Scientist: The target is an acyl carrier protein from an unclassified Spiroplasma, and the binder is a nanobody.

Target: MNILKELKTLIDTENIRVRVKNITPTTKFAESGIDSLDLVNLAMAIESKHGITIDDATLLSLKEKSVQDFIDVIEKQVAAKNK

Starting nanobody, numbered straight through from its first residue: QVQLQESGGGLVAAGGSLRLSCAASGNTSLIKIMGWYRQAPGKERELVASIFSDGGTSYADSVKGRFTISRDNAKNTVYLAMASLKPEDTAVYYCAAKLRRGGGGGYSYLRGGIYWGQGTQVTVSS

Modelled complex:
């Protein structure tokens, strides 16, 4: 499971505008140029693919989080679902 | 599904104010985030303001301090109050919504899963 690769693939396939050359784990969403509605759309696509639920508080705060923070949330939820 | 209907556009002098409305109907309880985009001729569509179902807001730098997004949950209506308008604010303004769907059926996780209004013209004269 490579959440970073999934995120980058979705950005490319959905033609989402970004202002950074590379999306890396240290990239903050607020600095990426991804607008808030697109960011929620990306998060929900990953939520749907993995059959998990990202809580509303996490969705609301995404713009202030790094890509790694998001990956950590997803990986925790997937691990919990698989128990 | 959701239907979005904008209103409130028009012609206004620079420095003036307008309030746009976006009334939502249909499965509105599923709306997670709503926003206003604008598109000027020859430019890319850009998000100017968004509001989450719980009231969290976000703004583009170009409109911060001048535009305010708000919501009336009883009417399922989102507003964009625009003040200190400039000629460069001239654009077609579109209301957009992203829904969360649970269980079976279609997902709205792709860019095409965003619902759009038909747009309302805002023209700011110098």

Both the structures and the binding changes we discuss are computed by a model that scores predicted interfaces, and none of them has been measured. The first mutation is R100Y, in the nanobody's CDR3. What happens when that arginine becomes a tyrosine?

Colleague: R100Y is predicted to be neutral, so the starting design remains the current lead. R100 only grazes the target's M44, and Y100 does the same. Swapping a charge for an aromatic ring probably matters little where the side chain has so little contact.

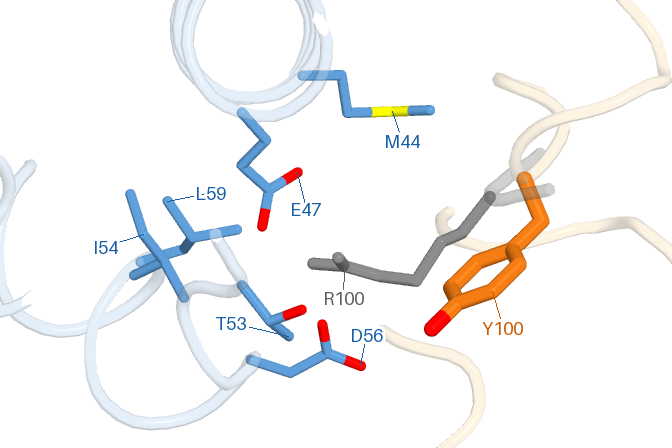
Close-up of R100Y, with the old side chain in gray, the new one in orange and the target's residues, including M44 and D56, in blue. These views use one predicted model apiece and draw its polar contacts as dashes; the text goes by what most predictions agree on, which may be fewer bonds.

Scientist: Next is I33L in CDR1. Isoleucine and leucine are the same size and equally greasy. Does the exchange matter?

Colleague: It does: I33L is predicted to weaken binding, and the lead stays as it was. I33 packs against the target's S36, L37 and V40. For the mutant, the model settles on no trustworthy placement, so there are no new contacts to compare. The two side chains differ only in where they branch, so the site may be sensitive to shape as well as greasiness.

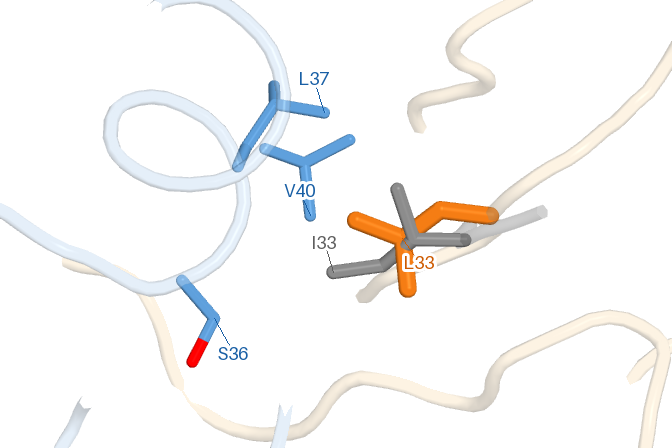
Close-up of I33L beside the target's S36, L37 and V40.

Scientist: Now a double mutant, F52Y + R100W. F52 is in CDR2, and R100 is the CDR3 position we have already seen. How does the pair fare against the starting design?

Colleague: The pair is predicted to be neutral, and the lead is unchanged. F52 packs on the target's V40, L59 and L60; Y52 keeps V40 and L60 but exchanges L59 for D56. W100 still only brushes M44. Elsewhere, S53 gains a hydrogen bond to D56, while Y109 and L110 lose their packing on A45 and E14. A tyrosine keeps the aromatic ring, which may be why the site tolerates it, though the pair was only tried together.

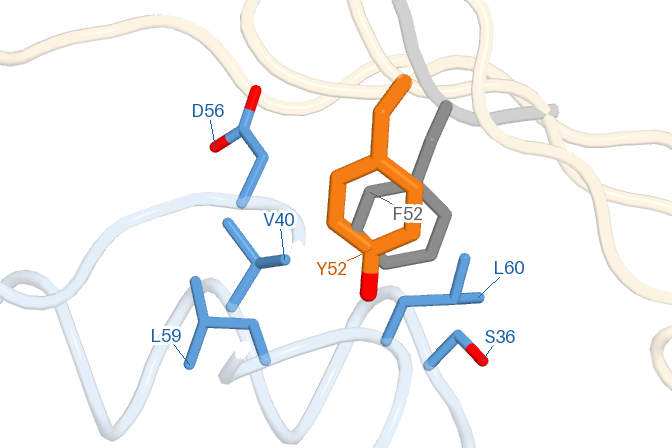
Close-up of F52Y with the target's V40, D56, L59 and L60.

Scientist: A96Q puts a longer, polar side chain near the base of CDR3. Is there room for it?

Colleague: Apparently not. A96Q is predicted to weaken binding strongly, so it is dropped. A96 lies lightly against the target's L37, and with glutamine the model no longer finds a placement it trusts. A plausible reason is that a bulkier, polar group suits neither the space nor the greasy leucine nearby.

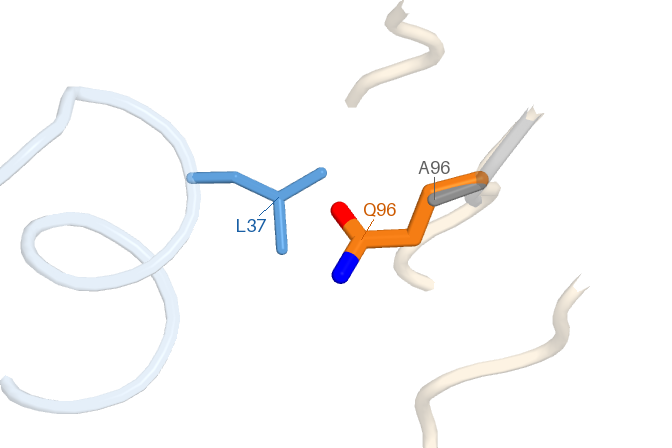
Close-up of A96Q near the target's L37, with the mutant laid onto the earlier design's pose.

Scientist: R111Y is also in CDR3. The arginine sits by an acidic residue of the target, E14. What does losing its charge do?

Colleague: Very little: R111Y is predicted to be neutral, and the starting design still leads. R111 packs on E14 and hydrogen-bonds to it through its backbone, not its charged end. Y111 makes only light contact with E14, N15 and N41. The arginine's charge was forming no salt bridge, which may be why its loss costs so little.

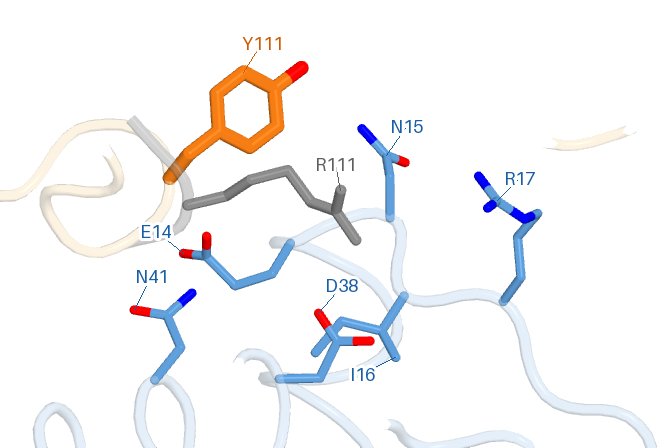
Close-up of R111Y with the target's E14, N15 and N41.

Scientist: The same position changes again in L99I + R111L, both in CDR3. This time residue 111 becomes purely greasy.

Colleague: That mutant is also predicted to be neutral, and the lead stands. I99 touches the target's M44 as lightly as L99 did. L111 has no steady contact with the target at all, while S53 picks up a hydrogen bond to D56. The result fits the idea that the side chain at 111 contributes little, although two mutations were made at once.

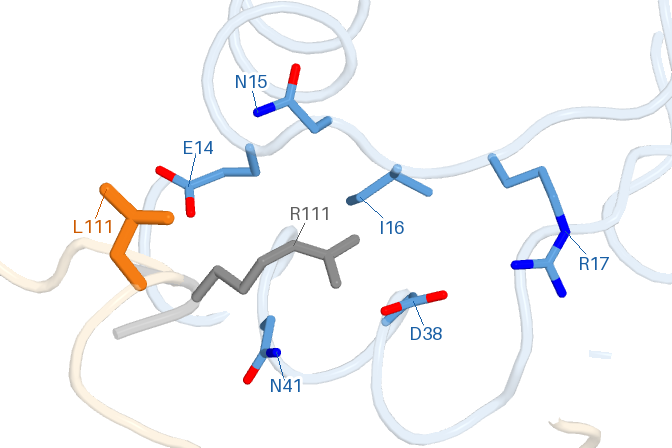
Close-up of R111L near the target's E14, N15 and N41.

Scientist: G35R replaces the smallest residue with one of the largest, in CDR1. Could the new charge find a partner?

Colleague: None can be identified. G35R is predicted to be strongly deleterious, and the lead is kept. G35 sits close to the target's L37 with only slight contact, and the arginine version has no reliable modelled placement. A long, charged side chain probably cannot fit where a glycine lay against a leucine.

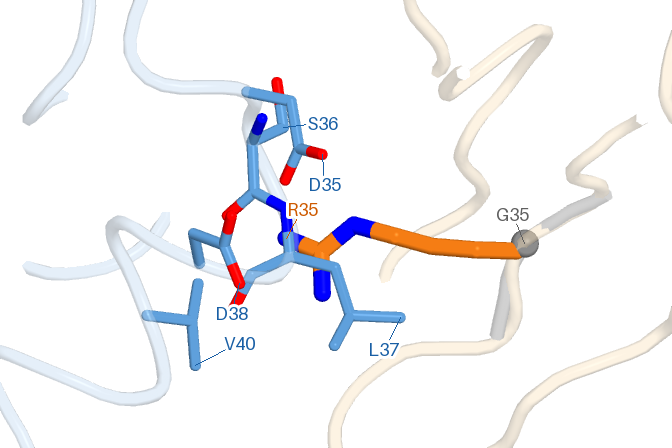
Close-up of G35R near the target's S36, L37 and D38, with the mutant laid onto the earlier design's pose.

Scientist: Back to CDR3 with R111K, which keeps the positive charge beside E14 on a different side chain.

Colleague: R111K is predicted to be neutral, like the other changes there, and the lead does not move. K111 only skims E14, without the backbone hydrogen bond or the packing. Y37 gains packing on the target's L37, and Y109 loses its packing on A45. Charged, aromatic or greasy, the side chain at 111 seems to make little difference.

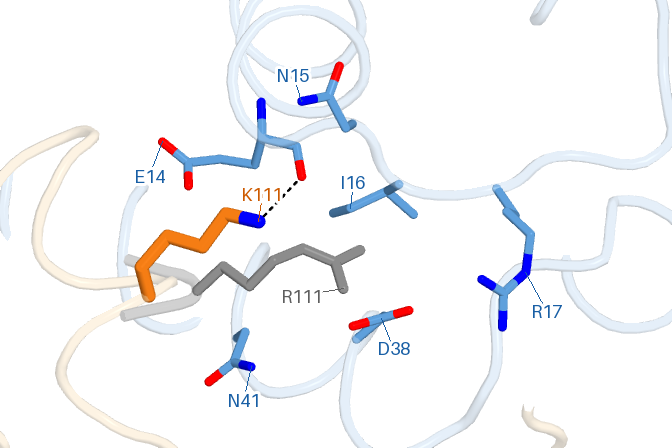
Close-up of R111K with the target's E14, N15 and N41.

Scientist: Next come G56L in CDR2 and K98Q in CDR3, made together. Residue 56 starts with no steady contact, whereas K98 hydrogen-bonds to the target's N41 and packs on N41 and M44.

Colleague: G56L + K98Q is predicted to strengthen binding, and it becomes the current lead. L56 now packs on the target's D56 and A57, while Q98 keeps its packing on N41 and M44 without the hydrogen bond. R101 also gains packing on M44 and A45, though Y109 and L110 lose theirs on A45 and E14. New greasy surface at 56 is a likely contributor, but nothing separates the two mutations.

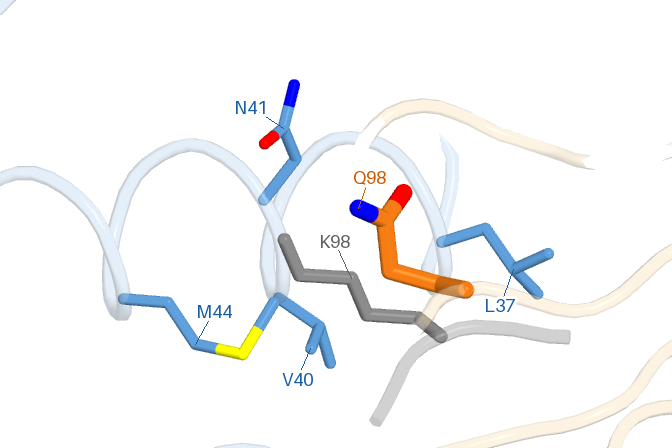
Close-up of K98Q with the target's N41 and M44.

Scientist: On that new lead, D54E + L99F changes one residue in CDR2 and one in CDR3. D54 packs on the target's D56 even though both are negatively charged. Does a longer acid help?

Colleague: No, the double mutant is predicted to weaken binding, so the lead remains G56L + K98Q. E54 still carries the negative charge but now barely meets D56. F99 touches M44 as slightly as L99 did. Keeping the like charge while losing the packing could explain the drop, though the part played by L99F is unknown.

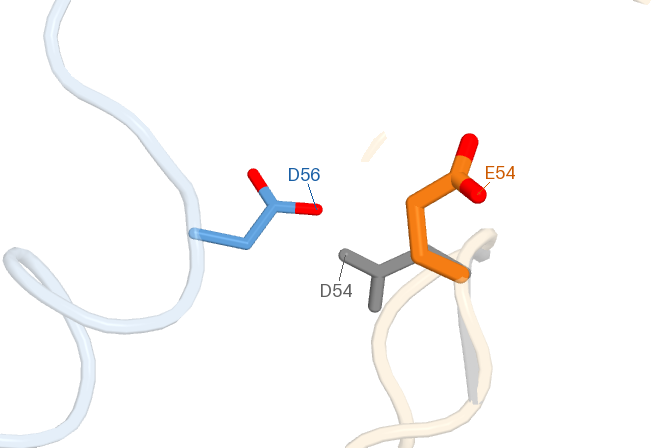
Close-up of D54E beside the target's D56.

Scientist: F52H returns to the CDR2 phenylalanine, which in this lead packs on the target's V40, D56 and L60. Histidine is aromatic too, but smaller and more polar.

Colleague: F52H is predicted to weaken binding strongly, and the lead is retained. The model has no dependable placement for H52, so its contacts can't be read. Histidine's polarity probably suits the greasy V40 and L60 poorly, so an aromatic ring alone does not seem to be enough.

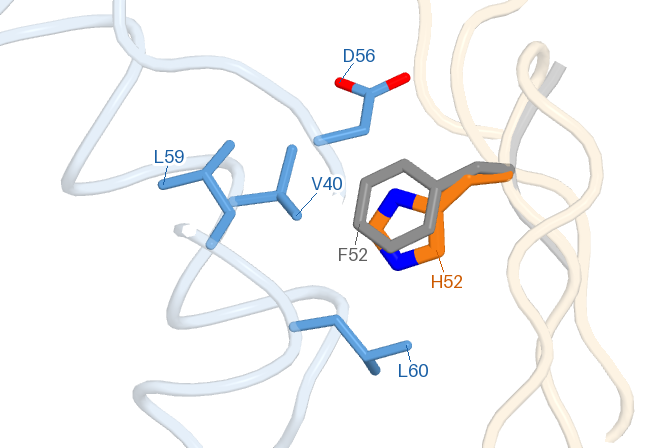
Close-up of F52H with the target's V40, D56, L59 and L60, with the mutant laid onto the earlier design's pose.

Scientist: D54S takes the negative charge away from position 54 and leaves a small polar group facing D56.

Colleague: D54S is predicted to be beneficial, and it joins G56L and K98Q in the current lead. The acid sat close to the target's D56, like charge against like. S54 hydrogen-bonds to D56 instead. Relief from that repulsion, together with the new bond, is a reasonable explanation, and here a single mutation accounts for the gain.

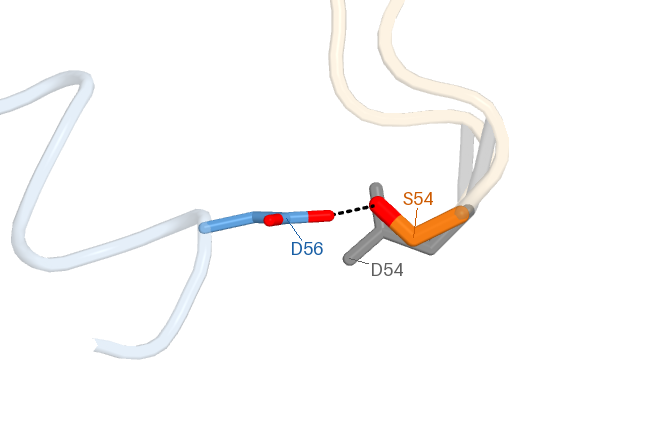
Close-up of D54S beside the target's D56.

Scientist: F52I keeps position 52 greasy but gives up the ring. Phe now packs on the target's V40, D56, L59 and L60.

Colleague: F52I is predicted to weaken binding, and phenylalanine stays in the lead. I52 holds on to D56 and L60 but loses V40 and L59. I33 gains packing on S36, and S54 on D56, yet the overall prediction is still worse. The smaller side chain probably cannot cover as much of the greasy patch.

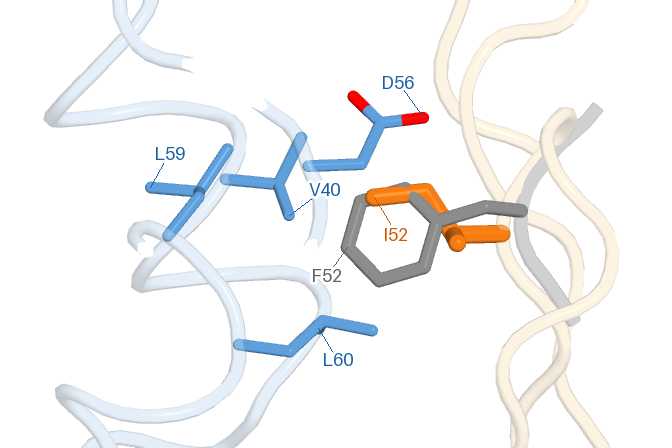
Close-up of F52I with the target's V40, D56, L59 and L60.

Scientist: S54D + Y59D puts the acid back at 54 and adds another at 59, also in CDR2, where the tyrosine lightly touches the target's K63.

Colleague: The pair is predicted to be deleterious, and the lead keeps S54 and Y59. D54 is again close to D56 with the same charge, and the hydrogen bond is gone. D59 touches K63 no more than Y59 did, despite the opposite charges. The repulsion at D56 is a likely part of the loss, but the pair doesn't show how much comes from each mutation.

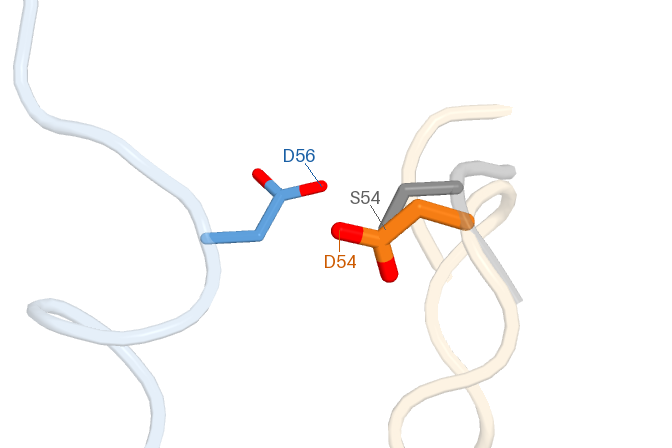
Close-up of S54D beside the target's D56.

Scientist: I33S + F52N makes two greasy contact residues small or polar at once, one in CDR1 and one in CDR2.

Colleague: This mutant is predicted to weaken binding strongly, so both original residues stay. I33 packs on the target's L37 and V40, and F52 on V40, D56, L59 and L60. Neither replacement has a placement the model trusts. Polar side chains are probably a poor match for this greasy surface, though the separate costs are unknown.

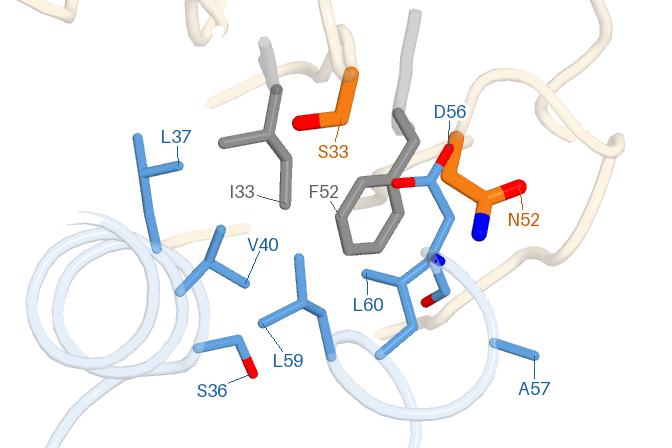
Close-up of I33S + F52N with the target's L37, V40, L59 and L60.

Scientist: I114K, late in CDR3, swaps a greasy residue that packs on the target's L37 for a charged one.

Colleague: I114K is predicted to strengthen binding, and it is added to the lead. K114 still packs on L37 and forms a salt bridge with the target's D38, while Q98 gains packing on L37. The lysine probably helps because its long chain can lie against the leucine while its charge pairs with the acid.

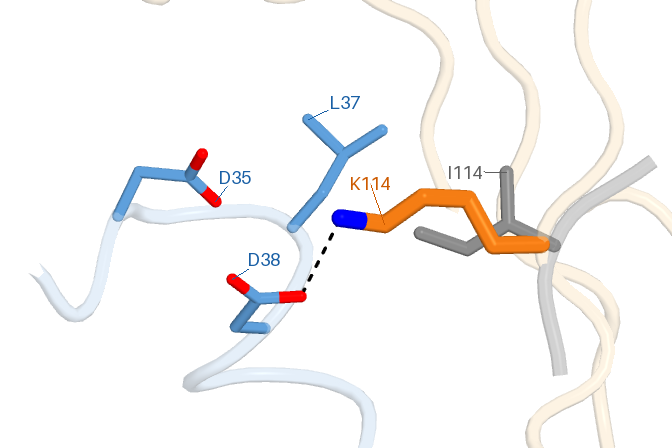
Close-up of I114K with the target's D35, L37 and D38.

Scientist: I33L comes back, now joined by S50R in CDR2. S50 lightly touches the target's S36 and L37.

Colleague: I33L + S50R is predicted to be strongly deleterious, and the lead is unchanged. L33 keeps its packing on L37 and V40, and the R50 side chain hydrogen-bonds to the backbone of L60. However, K32 loses its packing on V40, and L47 loses D35 and S36. The large arginine may disturb its surroundings, but the two mutations can't be separated.

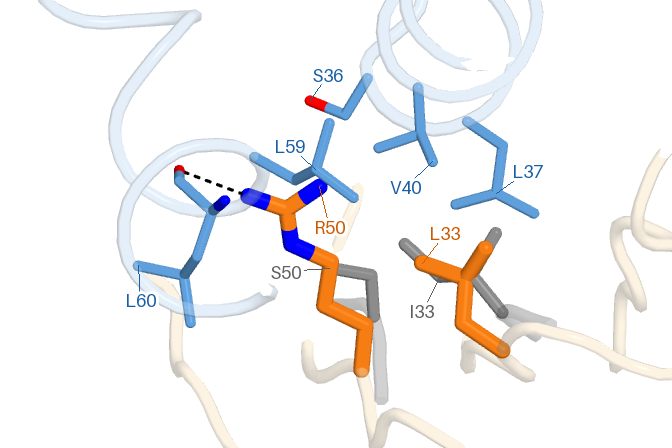
Close-up of I33L + S50R with the target's S36, L37, V40 and L60.

Scientist: Which design comes out on top, then?

Colleague: The one carrying G56L, K98Q, D54S and I114K, which is predicted to bind far more strongly than the start.

Final nanobody: QVQLQESGGGLVAAGGSLRLSCAASGNTSLIKIMGWYRQAPGKERELVASIFSSGLTSYADSVKGRFTISRDNAKNTVYLAMASLKPEDTAVYYCAAQLRRGGGGGYSYLRGGKYWGQGTQVTVSS

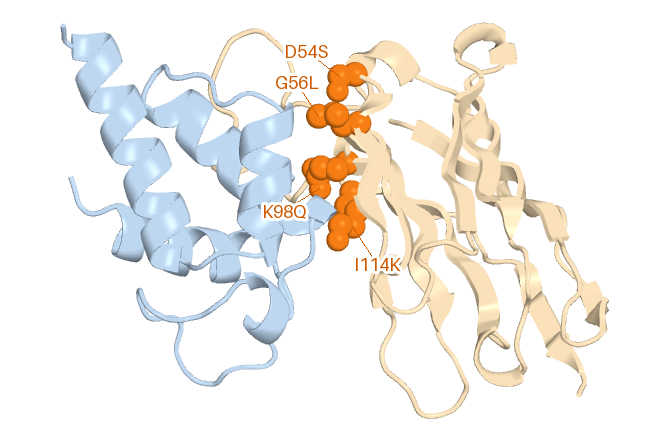
The whole final complex, with the target in pale blue, the nanobody in pale orange and the side chains that differ from the start as orange spheres.

Scientist: So what does this target want from a binder?

Colleague: The predictions favor a greasy core edged with well-matched polar and charged groups. At the core, I33 packs on L37 and V40, and F52 covers V40, D56, L59 and L60. Position 52 favors a large, greasy aromatic: isoleucine and histidine fare worse, while tyrosine is tolerated in a pair. Position 33 appears to favor isoleucine itself, since leucine alone is predicted to weaken binding.

Around that core, charge should complement the target's. K32 pairs with D56, K114 with D38, R101 with E14, and E44 with R17. Next to D56, position 54 favors a small hydrogen-bonding serine over an acid. L56 and Q98 look useful too, but they arrived together, so their shares remain unknown.

What to avoid is bulk at A96 and G35, close to L37, and probably at S50, although S50R was only tried alongside I33L. Positions 100 and 111 look permissive, so they offer little to gain from the changes tried here.